# Fitting a minibinder to glyoxylate reductase

This site on a rosid glyoxylate reductase (NADP(+)) poses a mixed chemical problem. Its helices and strands present a broad hydrophobic surface interspersed with charged residues, so a binder must cover greasy side chains while leaving each charge a partner or access to water.

Target sequence: MFIQPIVSGKRVGIVGLGRIGLEVAHRLEALECMVSYNSRKQKPFVPYPFYSTVLELATNTDVLVLCCSLNDQTRHMINKEVMLALGKGGVIVNVGRGALIDEKQLINCLMEGEIGGAGLDVFENEPLVDEHFFSLDNVVLSPHAGFSTLDSYLAICQLLGRNLEAFFSNNPLITPVI

The starting design is a helical minibinder of 73 residues: HKTKEEEKKEKEELFKVAKSLVEKAGKRAGVSPDKILKVIKDILDENEPEEGFFLVIIQLLLFFVAIIVKLKQ

Structure prediction before any mutation:
């Protein structure tokens, strides 16, 4: 029996190529992903294809990873149009700020199968996590990481593990704790 | 700031937990954990603890959501 890599060959679009975004890009290359990006302006000396809008990026990728800062230009830039461009097999991972995504539209697209799934470390109305996420079986939830002790990161890993066990057992996802 | 020994200990502890999770998930999904575990190890070796730990969480999120989407197709 052959075990295949889960992400190899996927097109991954990174929104925001700061220090975190560049590290994510580097690691995804090591996993044999095809990486492209969006940022405010094309970055010099970056080997990845640039798209000037997140809509163009989404059209050309299977996975979006959101690593950029929140401001008036980036608020809700991941909306239904972008989700539809990403497509039904598409995945969104948000580790930036919750309000980068129009969260109501995300929940609706996930419920209706208009995108394949999401991995969320951040939420628009923190500390509130919308209860509709807990009824979805295509979402991985993590409590907001960063600025934390080792114990907090270990707890996040354990929560991720318990949510994965819930998925394999067809049980409800566990609420990320405040 | 933490000592060099304390940082090494923390990285080893986080790696042990991440390894257990990735191996369990890979086994249940029929997905090899080897490349993801190498990436996680390299992240921890090449970064300061706080940034490295966050990058590990990102990799775990990517890995787990990819598994879930694959299995639901």
């Amino acid at each position: 029996m052959f075990i295949q890599p889960i992400v190899s060959g996927k097109r991954v679009g990174i929104v925001g190529l700061g220090r975190i975004g560049l590290e994510v890009a580097h690691r995804l290359e090591a996993l044999e992903c095809m990486v492209s990006y969006n940022s405010r302006k094309q970055k010099p000396f970056v080997p990845y294809p640039f798209y000037s809008t997140v809509l163009e990026l989404a059209t050309n990728t299977d996975v979006l990873v959101l690593c950029c800062s929140l401001n008036d230009q980036t608020r809700h830039m991941i909306n239904k149009e972008v989700m539809l461009a990403l497509g039904k097999g598409g995945v969104i991972v948000n580790v930036g700020r919750g309000a980068l995504i129009d969260e109501k539209q995300l929940i609706n697209c996930l419920m209706e199968g208009e995108i394949g799934g999401a991995g969320l470390d951040v939420f628009e109305n923190e500390p509130l996590v919308d209860e509709h996420f807990f009824s979805l079986d295509n979402v991985v939830l993590s409590p907001h990481a960063g600025f934390s002790t080792l114990d907090s990161y270990l707890a996040i890993c354990q929560l991720l593990g318990r949510n994965l066990e819930a998925f394999f057992s067809n049980n409800p996802l566990i609420t990320p704790v405040i | 700031h933490k000592t060099k020994e304390e940082e090494k200990k923390e990285k080893e502890e986080l790696f042990k937990v991440a390894k257990s999770l990735v191996e369990k998930a890979g086994k249940r999904a029929g997905v090899s954990p080897d490349k993801i575990l190498k990436v996680i190890k390299d992240i921890l070796d090449e970064n300061e603890p706080e940034e490295g730990f966050f990058l590990v969480i990102i990799q775990l999120l990517l890995f787990f959501v990819a598994i879930i989407v694959k299995l639901k197709q």

All structures and binding effects here are computed predictions, not experimental findings. Each variant is built on, and compared with, the best design so far, called the template. Mutations always refer to the binder.

## 1. Ser32Lys

Binder Ser32, in a loop, only grazes target Ile3 and Gln4. Would Ser32Lys make the binder hold the target any differently?

Yes, it is predicted to bind more strongly. Lysine packs against target Ile3, probably because it offers more hydrocarbon than serine. This variant becomes the template.

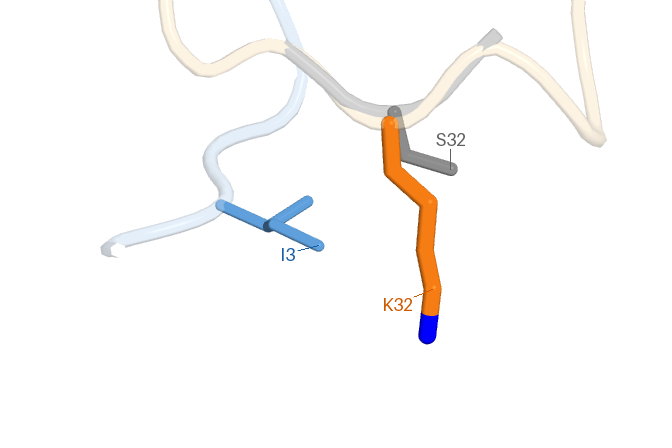
Ser32Lys beside target Ile3, with the old side chain gray, the new one orange and the target's residue blue. The close-ups each come from a single predicted structure, whose polar contacts are dashed; some don't hold up in repeat predictions, and the text doesn't count them.

## 2. Gln59Met + Leu62Ile

In helix 3, binder Gln59 brushes target Arg27 and Leu31, while binder Leu62 rests on target Leu28 and Val93. Would Gln59Met + Leu62Ile outcompete the template?

Yes, it is expected to. Methionine packs against target Arg27 and Leu28, and isoleucine keeps leucine's partners while adding target Val65. Fuller hydrophobic packing is the likely reason, though neither mutation can be credited alone. Both are carried forward.

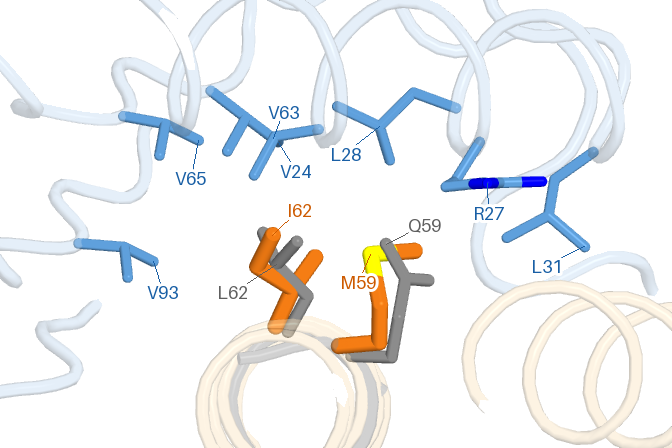
Gln59Met + Leu62Ile among target Arg27, Leu28, Val65 and Val93.

## 3. Arg28Val + Glu51Thr + Ile68Leu

Binder Arg28, in helix 1, salt-bridges target Glu165 and touches Phe168. In helix 3, binder Glu51 pairs with target Arg19, and binder Ile68 meets target Leu164 and Phe167. What happens to affinity with these mutations?

Predicted affinity holds steady, so the template stays. Both salt bridges disappear, while leucine adds target Val140. Either the bridges contribute little or new packing offsets their loss.

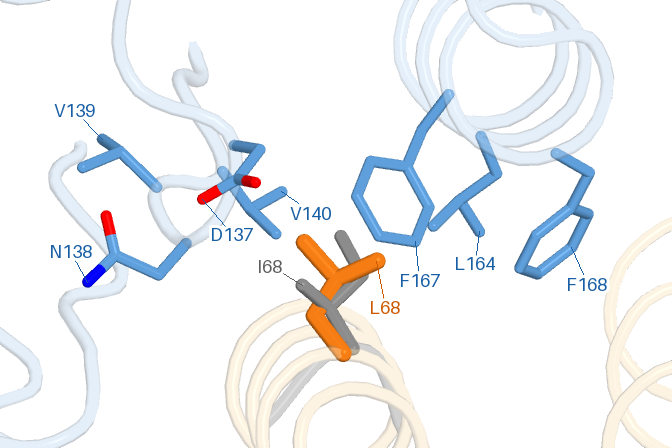
Ile68Leu near target Val140, Leu164 and Phe167.

## 4. Arg28Gln + Val31Gln

Binder Arg28 pairs with target Glu165, and binder loop residue Val31 leans on target Ile6. Where does this variant belong: stronger binder, weaker binder or no change?

No change is predicted, and it is set aside. Binder Gln31 hydrogen-bonds to the backbone of target Ile6, perhaps balancing the lost salt bridge.

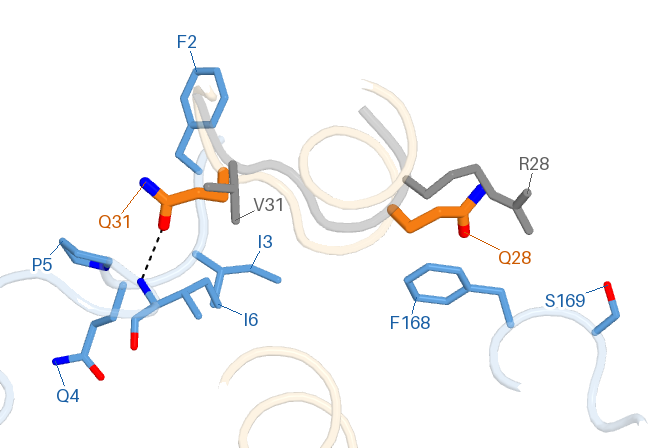
Arg28Gln + Val31Gln with target Ile6 and Phe168.

## 5. Lys32Val

Binder Lys32 lies against target Ile3. What is the verdict on Lys32Val?

Neutral, in the prediction, so lysine stays. Valine also reaches target Ile3, suggesting that nonpolar contact matters more here than charge.

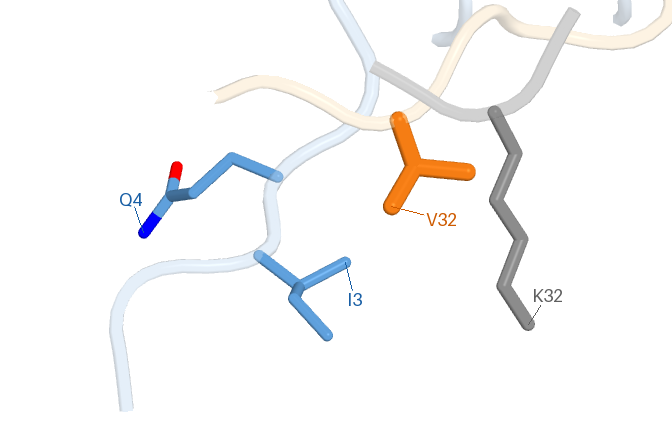
Lys32Val beside target Ile3 and Gln4.

## 6. Ile57Lys

Binder Ile57, in helix 3, contacts target Tyr153 and Ile156. Should Ile57Lys bind worse than the template?

No, it is expected to bind about the same, and is not kept. Lysine retains target Ile156 and forms a salt bridge with Asp121, which may only repay the cost of lost packing and a partly buried charge.

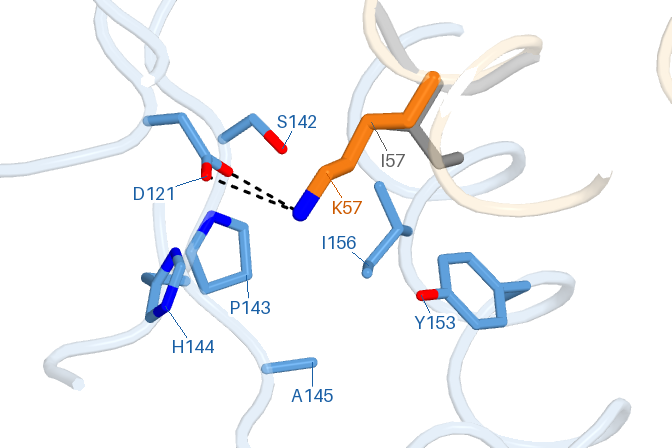
Ile57Lys among target Asp121, Tyr153 and Ile156.

## 7. Ala29Ser

Binder Ala29, in helix 1, touches target Phe168. Would Ala29Ser alter binding?

No, modelled binding is essentially the same, and alanine stays. Serine keeps that contact, probably because it is similarly small.

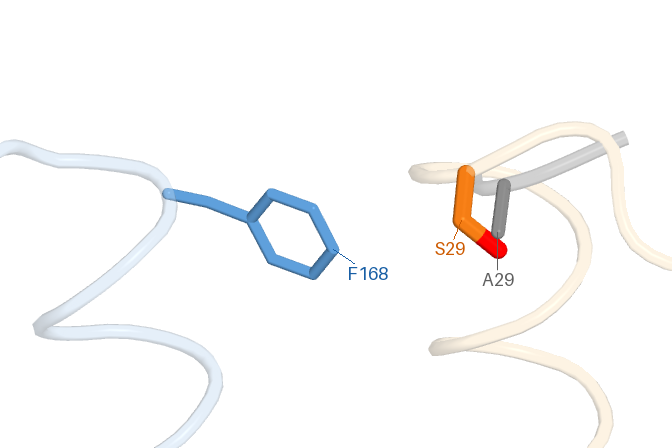
Ala29Ser beside target Phe168.

## 8. Lys32Arg + Leu55Tyr + Lys70Tyr

Binder Lys32 meets target Ile3. In helix 3, binder Leu55 rests on target Ile20 and Glu23, and binder Lys70 on target Ile6. Would this variant outcompete the template?

No, it is predicted to lose by a wide margin and is dropped. The binder shifts: its Tyr55 now meets target Phe147, and its Tyr70 meets target Gly89, Val91 and Gly116. Aromatic bulk may force the move, but no mutation is isolated.

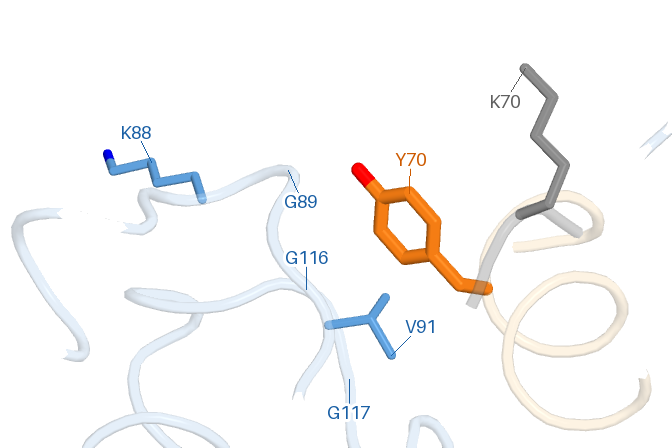
Lys70Tyr near target Gly89, Val91 and Gly116, with the old binder laid onto the new pose.

## 9. Gly30Tyr

Binder Gly30, in a loop, scarcely reaches target Ile3. What happens to affinity with Gly30Tyr?

Computed affinity holds steady, and glycine stays. Tyrosine finds target Met1, but a chain end may be too mobile to offer much grip.

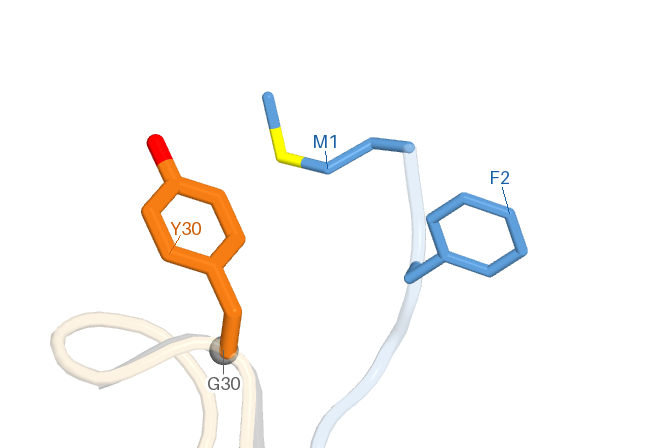
Gly30Tyr beside target Met1 and Phe2.

## 10. Asp42Asn

Binder Asp42, in helix 2, skims target Arg27. Does Asp42Asn give a stronger binder, a weaker binder or no change?

No change is predicted, so the template stands. Asparagine's contact is equally slight, suggesting that this charge does little for binding.

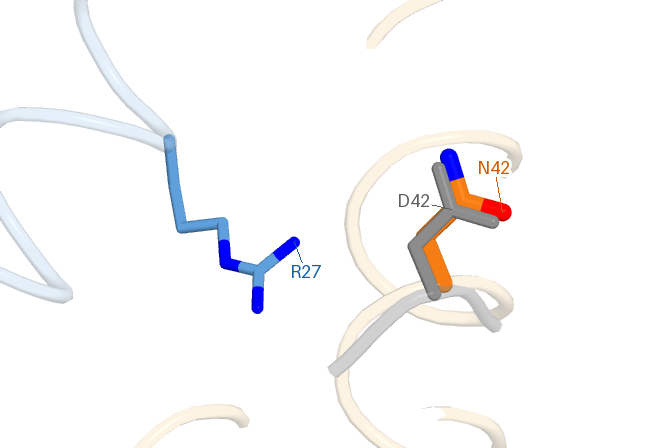
Asp42Asn near target Arg27.

## 11. Val31Ile + Glu51Asp

Binder Val31 touches target Ile6, while binder Glu51 salt-bridges target Arg19 and lies against Ile20. What is the verdict on this pair?

Strongly detrimental, as modelled, and it is discarded. Isoleucine keeps target Ile6, but a backbone hydrogen bond replaces the salt bridge, and the binder shifts, taking its Phe53 off target Leu150 and Tyr153. Variant 3 tolerates losing that bridge, so the rearrangement is the likelier cause, with its trigger unresolved.

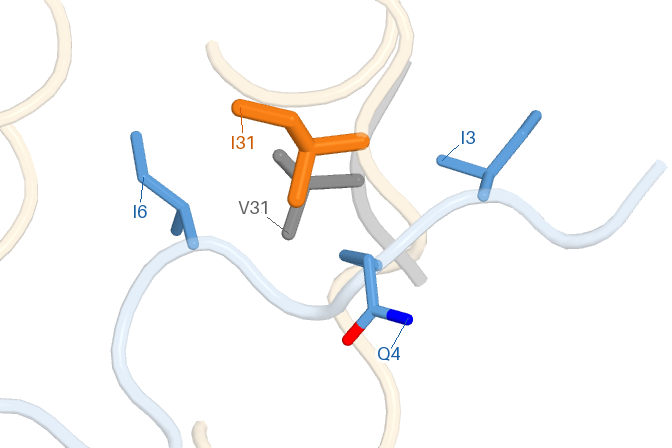
Val31Ile beside target Ile3, Gln4 and Ile6.

## 12. Val17Leu + Lys35Ala

Binder Val17, in helix 1, contacts target Leu154, and binder Lys35, in helix 2, pairs with target Glu32. Should this variant bind worse than the template?

No, predicted binding is about the same, and neither mutation is kept. Leucine adds target Cys157 and Gln158, possibly compensating for the salt bridge that alanine gives up.

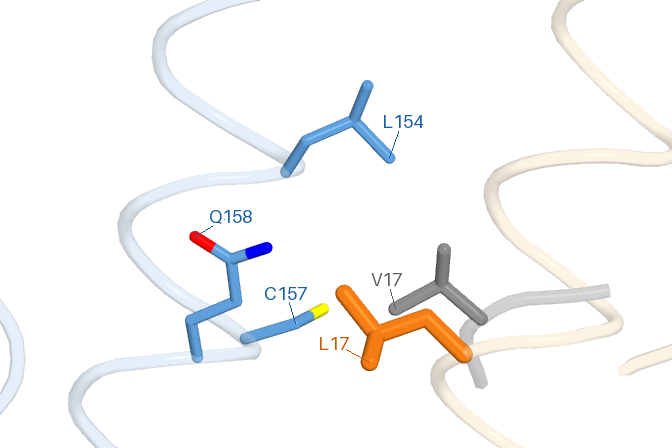
Val17Leu against target Leu154, Cys157 and Gln158.

## 13. Ile57Lys + Leu61His + Lys70Tyr

Along helix 3, binder Ile57 meets target Tyr153 and Ile156, binder Leu61 covers target Val93, Gly119 and Val140, and binder Lys70 touches target Ile6. Would these mutations alter binding?

No, computed binding is essentially unchanged, and the template stays. Lysine pairs with target Asp121, histidine hydrogen-bonds to target Ser142, and tyrosine touches target Ile6 and Lys10. The new polar bonds may merely replace those made with water.

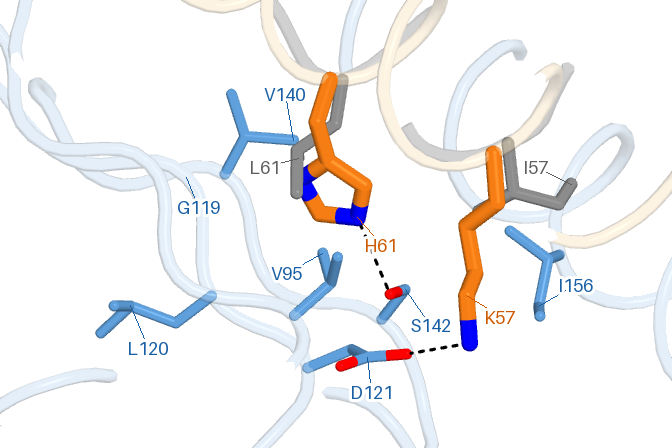
Ile57Lys + Leu61His near target Asp121, Val140 and Ser142.

## 14. Leu55Trp

Binder Leu55 sits against target Ile20 and Glu23. Would Leu55Trp outcompete the template?

No, it is expected to lose, so leucine stays. Tryptophan keeps both partners, but binder Glu51 comes away from target Ile20. Taken with the tyrosine in variant 8, this suggests that large rings fit poorly here.

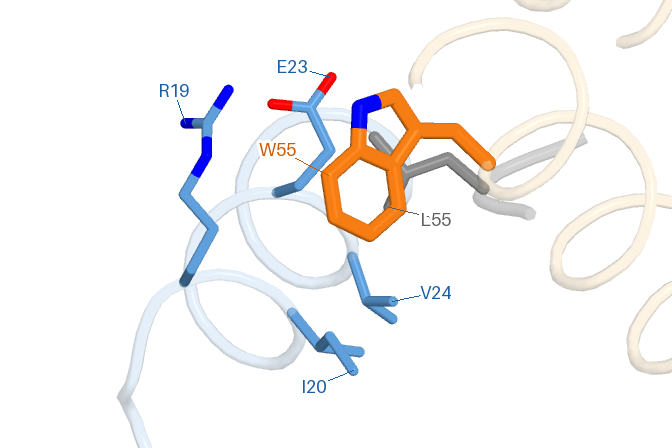
Leu55Trp against target Ile20 and Glu23.

## 15. Val39Tyr + Phe54Met

Binder Val39, in helix 2, contacts target Arg27 and Leu31, and binder Phe54, in helix 3, spans target Ile20 and Ala145. What happens to affinity when both change?

Predicted affinity falls sharply, and the variant is dropped. Tyrosine hydrogen-bonds to the backbone of target Ala30 but leaves Arg27, while methionine loses target Ala145. Poorer packing at either position could outweigh the new bond.

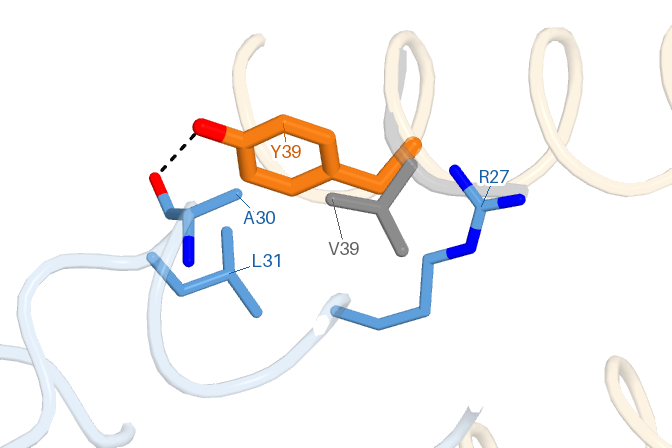
Val39Tyr beside target Arg27, Ala30 and Leu31.

## 16. Leu21Glu + Ile57Val + Ala66Met

Binder Leu21, in helix 1, touches target Cys157 and Gly161. In helix 3, binder Ile57 meets target Tyr153 and Ile156, while binder Ala66 hardly reaches target Ile6 and Val7. Is this a stronger binder, a weaker binder or no change?

A stronger binder is predicted, and it becomes the template. Glutamate lies against target Gln158, valine keeps isoleucine's partners, and methionine reaches target Val7, Lys10, Val63 and Val91. Filling that largely nonpolar space plausibly helps, although the mutations are tested only together.

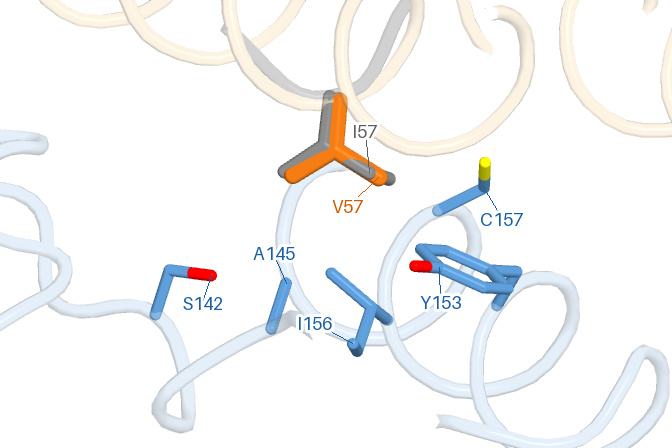
Ile57Val near target Tyr153 and Ile156.

## 17. Leu14Glu + Ile68Met + Leu71Tyr

Binder Leu14, in helix 1, rests on target Tyr153 and Leu154. In helix 3, binder Ile68 and Leu71 together cover target Leu164, Phe167 and Phe168. What is the verdict?

Strongly detrimental, by prediction, so the template stays. The binder shifts, and its Glu14 has no lasting partner, though methionine and tyrosine still touch target Phe167. Placing a charge against a hydrophobic patch is one possible cause.

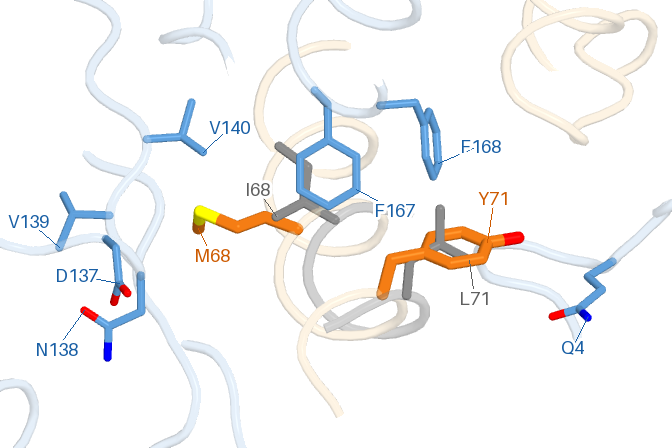
Ile68Met + Leu71Tyr near target Val140, Phe167 and Phe168.

## 18. Val65Phe

Binder Val65, in helix 3, lies on target strand residues Val91, Ala118, Gly119 and Val140. Should Val65Phe bind worse than the template?

Yes, it is predicted to bind far worse and is rejected. The ring adds target Gly117, Asn138 and Val139, but binder Met66 loses target Val91, and binder Val69 loses target Gly116. The extra bulk probably props the helix away from the strands.

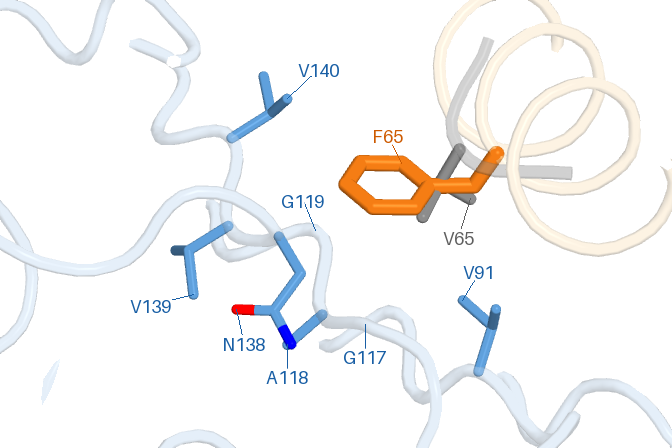
Val65Phe against target Val91, Ala118, Gly119 and Val140.

## What the target wants from a binder

The best design is variant 16, carrying Leu21Glu + Ser32Lys + Ile57Val + Gln59Met + Leu62Ile + Ala66Met. It is predicted to bind far better than the start, with a confidently modelled interface.

Final sequence: HKTKEEEKKEKEELFKVAKSEVEKAGKRAGVKPDKILKVIKDILDENEPEEGFFLVVIMLLIFFVMIIVKLKQ

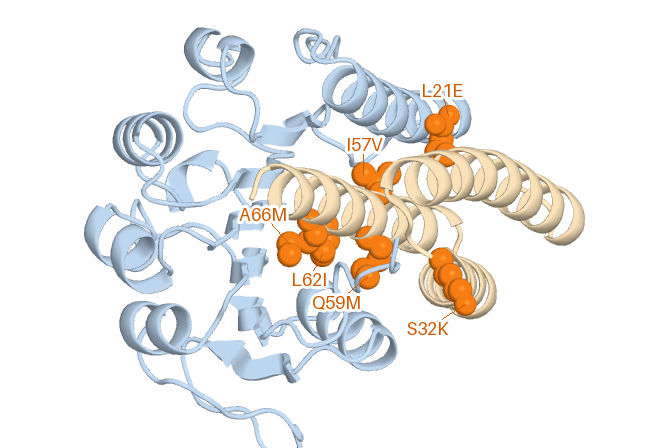
The final complex, with the target pale blue, the binder pale orange and side chains that differ from the start as orange spheres.

The predictions favor a hydrophobic helix 3 as the core of the interface. Binder Phe54, Leu55 and Met59 cover the target helix from Ile20 to Leu28. Binder Leu61, Ile62, Val65 and Met66 cover the strands, and binder Ile68 and Leu71 meet target Phe167. Flexible methionines at binder positions 59 and 66 both appear in improved variants, each alongside other mutations. Outside this core, the predictions favor retaining binder Leu14 and Val39, and giving position 32 enough hydrocarbon to reach target Ile3.

They argue against aromatic bulk at binder positions 55 and 65, where leucine and valine fare better, and against combinations that displace the binder. Variants that add salt bridges or hydrogen bonds bring no predicted gain, so well-fitted nonpolar packing appears to matter most.